Tuning an antibody against a bacterial DUF2442 protein

The target is a bacterial protein containing DUF2442, a domain of unknown function, and the sequence used here may be just one domain of it. The site spans its N-terminus and a patchwork of loops, strands and helices, where exposed aromatic side chains lie beside many acidic ones.

Target sequence: MYPSVISVSPLNDYKLLLVFETSEKRIFDVAPYLNTGKFAELRNPSVFHTVTVKFDTIEWSNQLDIDPEFLYEKSVKAEA

The binder is an antibody Fv, made of heavy and light variable domains.

Starting design: VH: EVQLVESGGGLVQPGGSLRLSCAASGFGLGFYRMHWVRQAPGKGLEWVASILTGLGSTSYADSVKGRFTISADTSKNTAYLQMNSLRAEDTAVYYCARLGRDYKNYWGQGTLVTVSS VL: DIQMTQSPSSLSASVGDRVTITCRASQSIRSYLAWYQQKPGKAPKLLIYSASNLKSGVPSRFSGSRSGTDFTLTISSLQPEDFATYYCQQAYSYSATFGQGTKVEIK

This is the structural model for those sequences.
């Protein structure tokens, strides 16, 4: 089972605060992927900040998305 | 345009091996779980294996555990299914697919594997 | 393992008939269920995702519903192009288990 994303908030330094359907809050770092294909467009802050929840994951205005399982496995627990 | 193209199917004797390939275009394979699904002649769809390609997390159906290995090479944007110790009951069309919970659902055309003595 | 029990295995129907196909999951999968149509020699085509959401381009005569672990695909008025085999698939886990399929044949 992998949880769906229910909320996303962009943070500084290409990080995202994600909330999953389990109520778990996690930080996903986009920076490692910014040299890869369409992710390079996210270097523009105006594009990066368009991120929103779409269905069970996140999507930017350029229609880039990421599998929610990938987001969960590569994110780290947000500090309480 | 998203495309998945399977290749590597053919005729093989029982106990033999084949390696199937799934070449992806229109998206980066490394961010997604990719699946192999097979369909024996006149039968239903059977899930075989999956891999979260960039992370290497795998899952297998009980019917193929220990005989099949799913893998990916993200630099070639390609997933693979190594099939060993093949049996007659492995005869099927093998589909590569990107499956999820939403509308973004993509299948290849399938490649036929025939295991016959 | 999540088992998907699909029924009926086949049915015969006439153009214009209302057709209902059901799937039952062996455990809760929430609404994470897809319905596919497959014609001979072709890969499956997604009709419905997340139990009840119609994929863009799929005719409105197709609909899906959920009650607990029971899921239903309905074709409100069967058309000639709808004679095919239909599958449900759970998208809850990473094993992507399918139902056995329902062949819809011309009466």

Antibody residues are marked HC or LC and numbered sequentially along each chain, not by an antibody numbering scheme. Residues without a prefix belong to the target. All structures and binding changes here come from computer prediction, with none measured at the bench.

In the starting model, HC CDR-H1 and CDR-H2 meet the helices bearing Tyr33, Phe39 and Phe70. CDR-H3 lies over the region around Phe55, Asp56 and Asp65, while the light chain reaches Met1, Ser4, Glu21 and Phe55. Each design is built on the best one so far, called the reference, and compared with it.

1. With valine in place of HC Arg98 and tryptophan in place of LC Tyr94, predicted affinity is lower. The arginine, in CDR-H3, forms a salt bridge with Asp65, whereas valine makes no lasting contact with the target. In CDR-L3, tryptophan rests against Glu69, which the tyrosine only grazes along with Met1. Hydrogen bonds to Ser4 and Glu21 also disappear elsewhere. Leaving Asp65 without one of its positive partners is a plausible cost, though the two changes cannot be separated here. The starting design remains the reference.

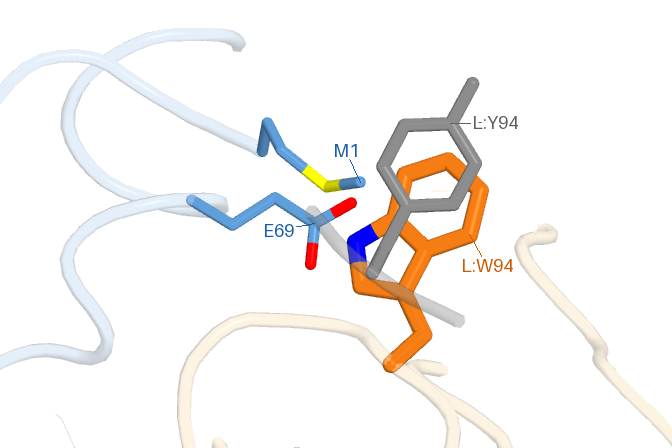
Tryptophan in place of LC Tyr94 near Met1 and Glu69, with the old side chain in gray, the new one in orange and target residues in blue. The close-ups each come from a single predicted structure, whose polar contacts are dashed; only those that persist from model to model count as bonds in the text.

2. Asparagine in place of LC Ser31 leaves predicted affinity essentially unchanged. Neither of these small polar residues keeps up a contact with the target from this spot in CDR-L1. A few contacts shift elsewhere, including the loss of the hydrogen bond from HC Arg101 to Ser4, with little net effect. The serine stays.

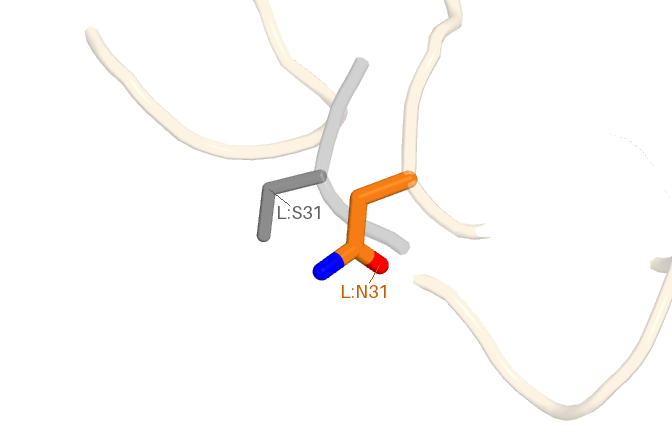
Asparagine in place of LC Ser31, with no target residue close enough to be shown.

3. Serine in place of HC Asp102 makes a far better predicted binder. The aspartate, in CDR-H3, lies against Phe55 but also holds its negative charge close to Asp56 and Asp65. Serine is small and neutral, and only brushes Phe55 and Asp56. No new bond appears, so the gain most likely comes from relieving repulsion between like charges. Removing a mismatch can matter even when the replacement does very little. This design becomes the reference.

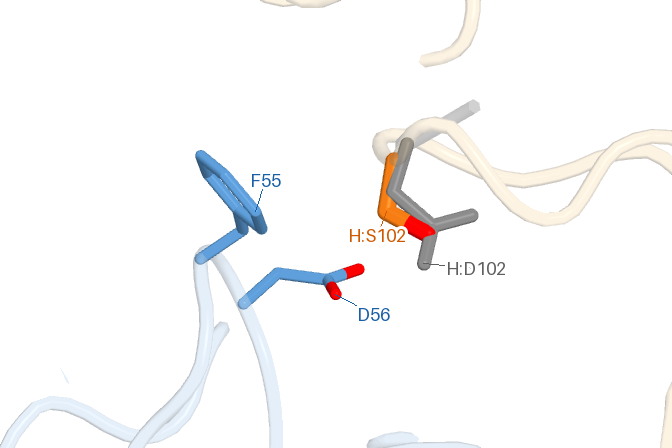
Serine in place of HC Asp102, beside Phe55 and Asp56.

4. Threonine in place of HC Ser102 is expected to reduce affinity. It keeps the hydroxyl, adds a methyl group and sits more fully against Phe55 than serine does. More contact is therefore no guarantee of a better prediction. The contacts show no obvious penalty, but a side chain that branches so near the backbone may crowd this spot or alter the loop's preferred shape. Serine is retained.

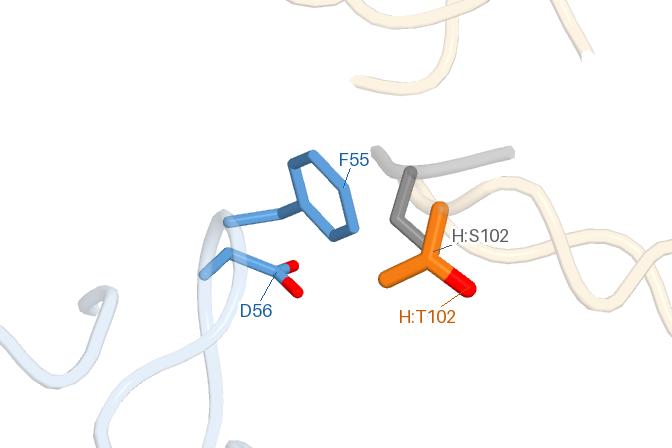
Threonine in place of HC Ser102, beside Phe55 and Asp56.

5. Aspartate in place of HC Gly28, together with threonine in place of LC Tyr94, is computed to be favorable. The glycine in CDR-H1 has no regular target contact, and aspartate just reaches Thr36. In the current reference, LC Tyr94 hydrogen-bonds to the Met1 backbone and leans on Met1, Tyr2 and Glu69, while the smaller threonine only skims those residues. The contacts do not explain the improvement, and neither change can be credited alone. Both are carried into the new reference.

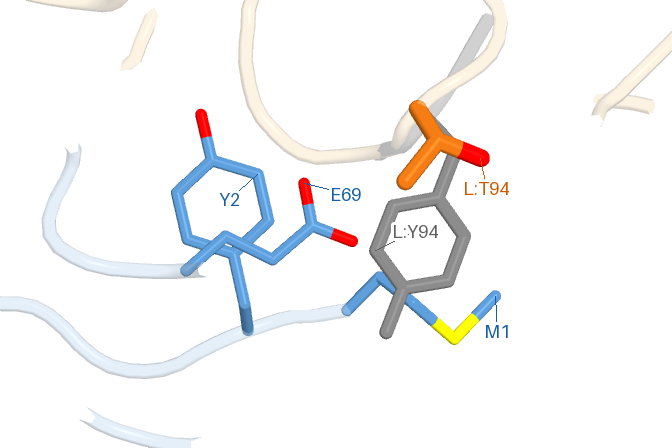
Threonine in place of LC Tyr94, near Met1, Tyr2 and Glu69.

6. Predicted affinity is lower with tyrosine in place of HC Arg98. The salt bridge to Asp65 is gone, and the ring offers only a glancing contact with Asp67. Tyrosine is large and can donate a hydrogen bond, but it cannot balance a carboxylate's charge. This change is made alone, so it strengthens the suspicion from design 1 that the position needs its positive side chain. The arginine stays.

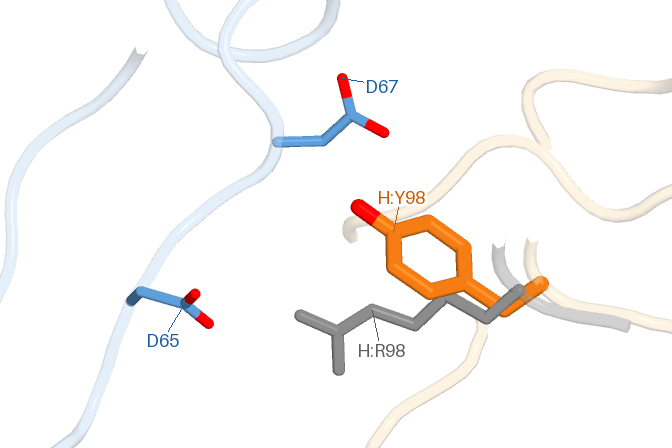
Tyrosine in place of HC Arg98, near Asp65 and Asp67.

7. A design with aspartate in place of HC Leu52 and methionine in place of HC Lys104 is a much poorer predicted binder. The leucine, in CDR-H2, nestles against Glu69 and Phe70, whereas aspartate brings a negative charge close to Asp67 and Glu69. The lysine, in CDR-H3, forms salt bridges with Glu59 and Asp65 and a hydrogen bond to the Gln63 backbone. Methionine still touches Asp65 but supplies none of those polar links. HC Phe31 also loses its backbone hydrogen bond with Asp67. Adding repulsion while removing attraction probably explains the large drop, though each change's share is unknown. Neither is kept.

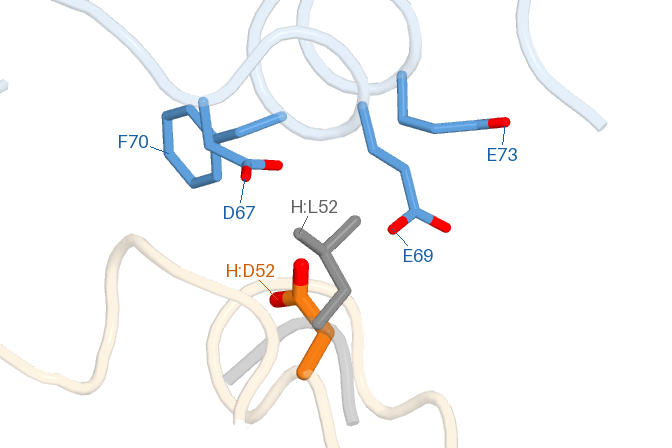
Aspartate in place of HC Leu52, with Asp67, Glu69, Phe70 and Glu73.

8. Tyrosine in place of HC Gly30 is computed to be roughly neutral. Glycine only just reaches Phe70 from CDR-H1, and the new ring settles against it. Pairing two aromatic rings is often useful, but Phe70 already has HC Phe31, HC Leu52 and HC Leu55 around it, so another partner may add little. The reference keeps its glycine.

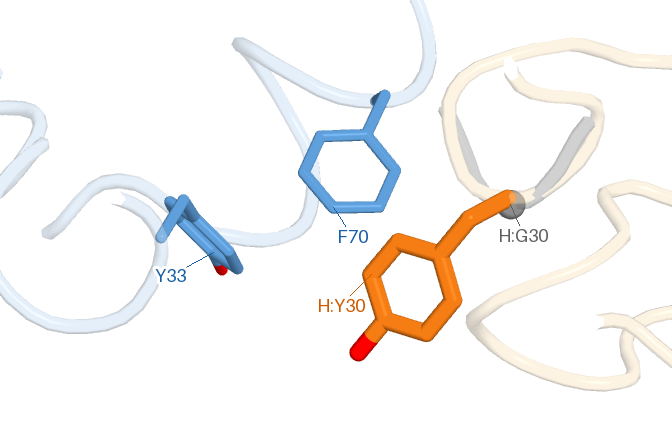
Tyrosine in place of HC Gly30, near Tyr33 and Phe70.

9. Leucine in place of HC Phe31 gives a poorer predicted binder. The phenylalanine, in CDR-H1, sits among Tyr33, Phe39, Ile66 and Phe70, while its backbone hydrogen-bonds to that of Asp67. Leucine reaches the same hydrophobic residues, but the backbone bond is lost, as is a salt bridge that HC Arg101 makes with Glu21 in the reference. A flat ring probably fills this aromatic cluster better than a branched chain, and may help seat the loop for its backbone bond. The reference is unchanged.

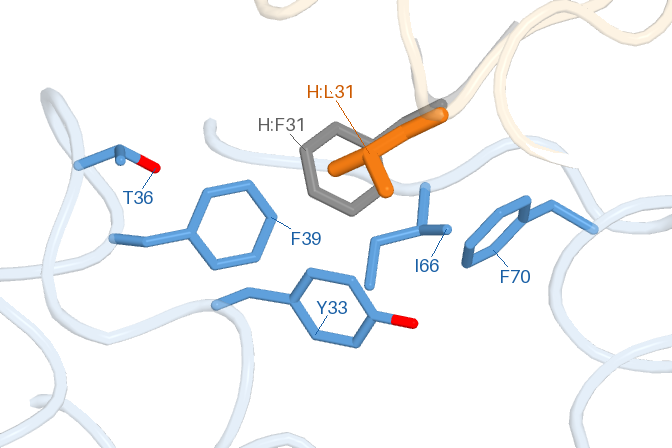
Leucine in place of HC Phe31, among Tyr33, Thr36, Phe39, Ile66 and Phe70.

10. With arginine in place of HC Lys104, predicted affinity holds about steady. Arginine reproduces the salt bridges with Glu59 and Asp65, the hydrogen bond to the Gln63 backbone and the close fit against Asp65. This acidic spot seems to accept either long, positively charged side chain. With nothing gained, lysine remains.

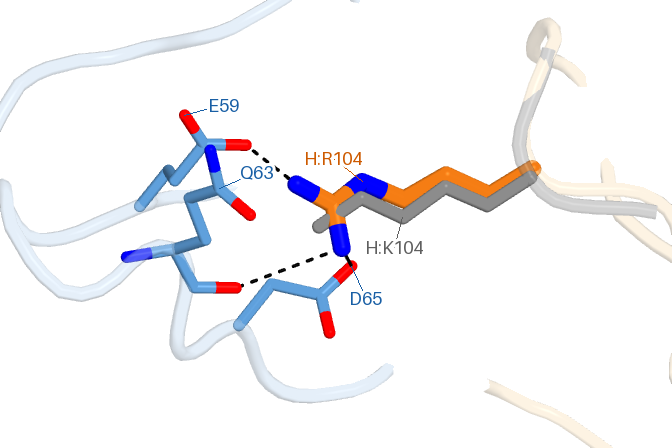
Arginine in place of HC Lys104, with Glu59, Gln63 and Asp65.

11. Leucine in place of HC Tyr32, combined with tryptophan in place of HC Tyr103, is computed to be unfavorable. From CDR-H1, HC Tyr32 lies along Asp65, Ile66 and Asp67 and hydrogen-bonds to both the side chain and the backbone of Asp65. Leucine covers the same stretch without those bonds. In CDR-H3, tryptophan gains contact with Lys54 and Phe55, where HC Tyr103 merely grazes Glu59. HC Arg101 also lets go of Ser4 and Glu21. A purely hydrophobic residue against an acidic loop is a plausible liability, but the tryptophan could contribute too. Both changes are dropped.

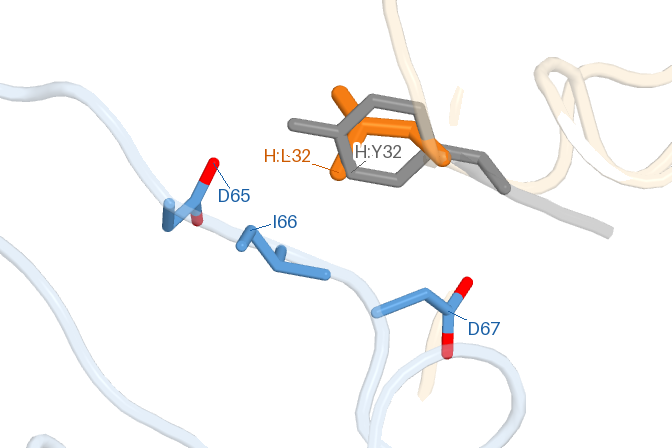
Leucine in place of HC Tyr32, along Asp65, Ile66 and Asp67.

12. Tryptophan in place of HC Phe31 and tyrosine in place of LC Arg30 are together expected to reduce affinity sharply. The larger ring still meets Tyr33, Phe39 and Phe70 and adds Thr36, but it gives up Ile66 and the backbone bond with Asp67, suggesting that it sits differently in the cluster. In CDR-L1, LC Arg30 forms a salt bridge with Glu21, while tyrosine has no persistent target contact. HC Arg101 loses its links to Glu21 and Ser4 as well, so Glu21 is deprived of both arginines. Either change could be responsible for much of the decline, and the reference stands.

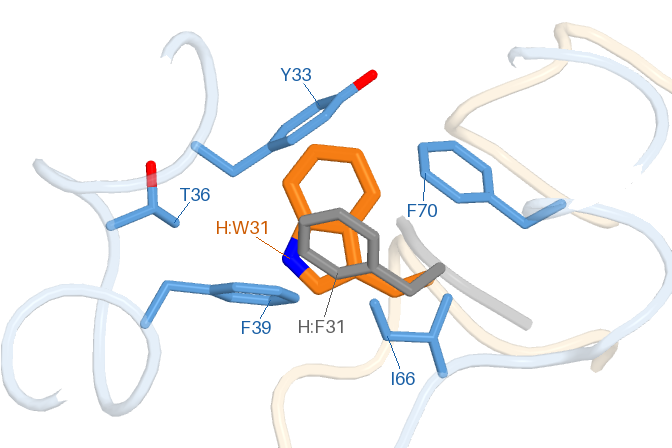
Tryptophan in place of HC Phe31, among Tyr33, Thr36, Phe39, Ile66 and Phe70.

13. Predicted affinity is lower with asparagine in place of HC Phe31 and serine in place of HC Leu52. Asparagine makes only faint contact with Phe39, Asp67 and Phe70, and serine loses the leucine's hold on Glu69 and Phe70. Neighboring HC Tyr32 also eases away from Asp65 and Ile66. These smaller polar side chains presumably leave too much of the hydrophobic patch uncovered, although their effects cannot be told apart. Neither is carried forward.

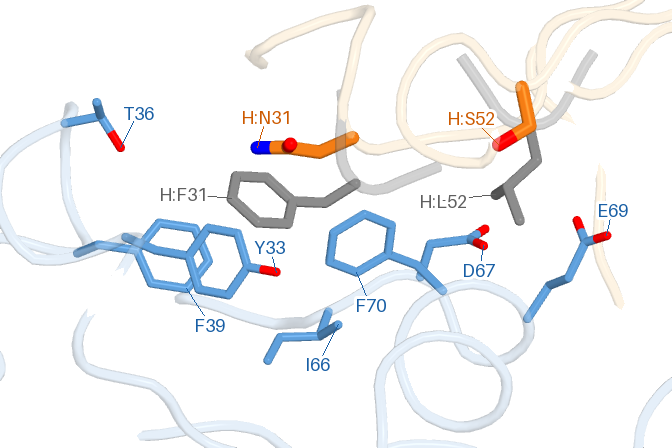
Asparagine in place of HC Phe31 and serine in place of HC Leu52, with Tyr33, Thr36, Phe39, Ile66, Asp67, Glu69 and Phe70.

14. Lysine in place of HC Tyr103, with asparagine in place of LC Tyr49, yields about as good a predicted binder as the reference. HC Tyr103 has only a light contact with Glu59, and lysine finds no stable partner despite the acidic surroundings. LC Tyr49, a framework residue, rests on Phe55, which asparagine hardly reaches. HC Arg101 meanwhile gains contact with Asp56. Neither tyrosine looks essential, unless opposing effects cancel, and a positive charge is not automatically rewarded. Both tyrosines stay.

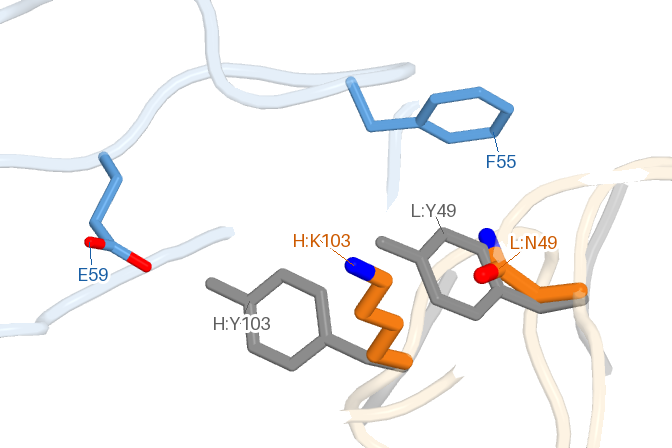
Asparagine in place of LC Tyr49 and lysine in place of HC Tyr103, with Phe55 and Glu59.

15. Asparagine in place of HC Tyr32 is expected to have little effect on affinity. The shorter side chain gives up the hydrogen bonds to Asp65 and the contact with Ile66, but it stays against Asp67 and hydrogen-bonds to that residue's backbone. HC Arg98 also gains a salt bridge with Asp67. The new polar links may make up for the old ones, which suggests that this loop can be engaged in more than one way. The reference does not change.

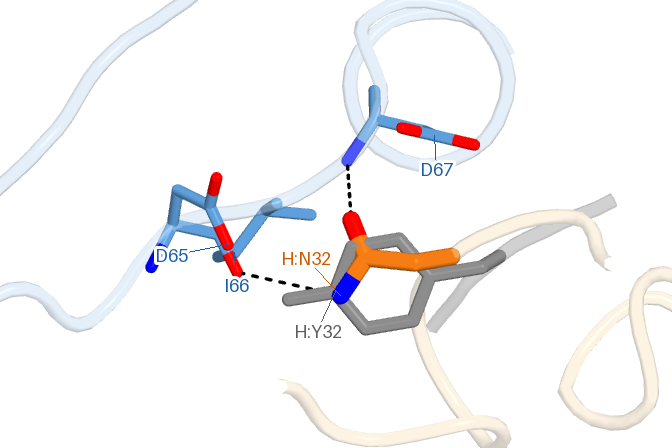
Asparagine in place of HC Tyr32, along Asp65, Ile66 and Asp67.

16. Histidine in place of HC Tyr32 is expected to enhance affinity. Like tyrosine, it lies along Asp65, Ile66 and Asp67 and hydrogen-bonds to the Asp65 backbone, but it trades the bond to the Asp65 side chain for one to Asp67. Its compact polar ring may combine the advantages of the other residues tried here, covering the loop as tyrosine and leucine do while bonding to Asp67 as asparagine does. This design becomes the reference.

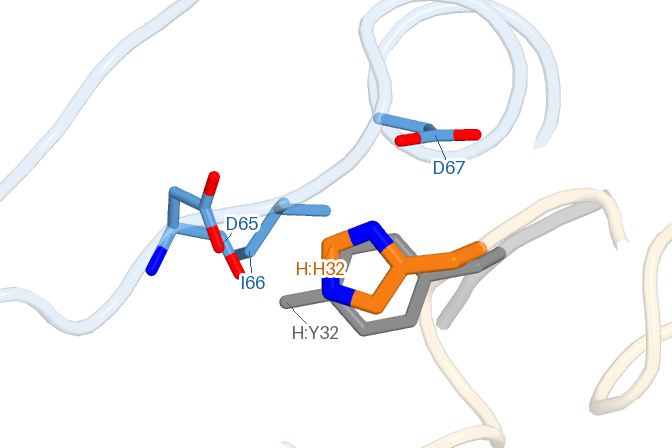
Histidine in place of HC Tyr32, along Asp65, Ile66 and Asp67.

Design 16 is the best overall. It carries aspartate in place of HC Gly28, histidine in place of HC Tyr32, serine in place of HC Asp102 and threonine in place of LC Tyr94. Its predicted affinity is far higher than that of the starting design, and its interface is modelled with confidence.

Final design: VH: EVQLVESGGGLVQPGGSLRLSCAASGFDLGFHRMHWVRQAPGKGLEWVASILTGLGSTSYADSVKGRFTISADTSKNTAYLQMNSLRAEDTAVYYCARLGRSYKNYWGQGTLVTVSS VL: DIQMTQSPSSLSASVGDRVTITCRASQSIRSYLAWYQQKPGKAPKLLIYSASNLKSGVPSRFSGSRSGTDFTLTISSLQPEDFATYYCQQAYSTSATFGQGTKVEIK

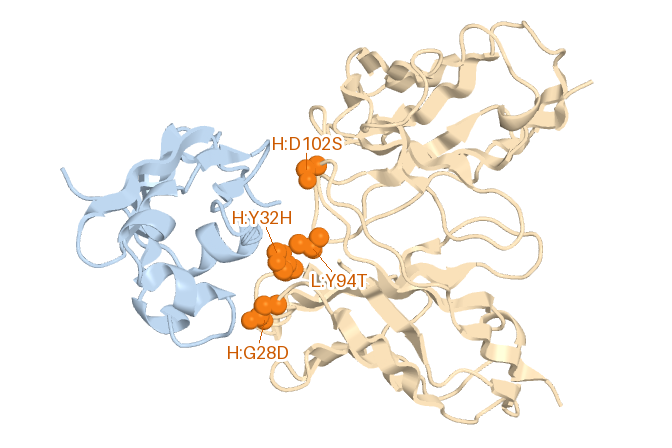
The whole final complex, with the target in pale blue, the antibody in pale orange and the side chains that differ from the start as orange spheres.

The predictions favor a binder that covers this target's hydrophobic patch and supplies suitable partners for the acids around it. For the cluster of Tyr33, Phe39, Ile66 and Phe70, they favor phenylalanine at HC 31, since every design with a replacement there is a poorer predicted binder. HC Leu52 and HC Leu55 complete the cover over Phe70, though the first is only changed alongside other residues and the second is never changed.

For the acidic surface, the predictions favor arginine at HC 98 facing Asp65, lysine or arginine at HC 104 between Glu59 and Asp65, and a hydrogen-bonding side chain at HC 32, with histidine the best tried. The final model also pairs HC Arg33 with Glu69, and HC Arg101 and LC Arg30 with Glu21, although none of these is tested alone. At HC 102, beside Phe55 and Asp56, the preference is for small, neutral serine over aspartate or threonine.

The things to avoid, on this computed evidence, are negative charges close to Asp56, Asp65, Asp67 or Glu69, neutral replacements for residues that form salt bridges, and extra bulk added simply to touch more of the target.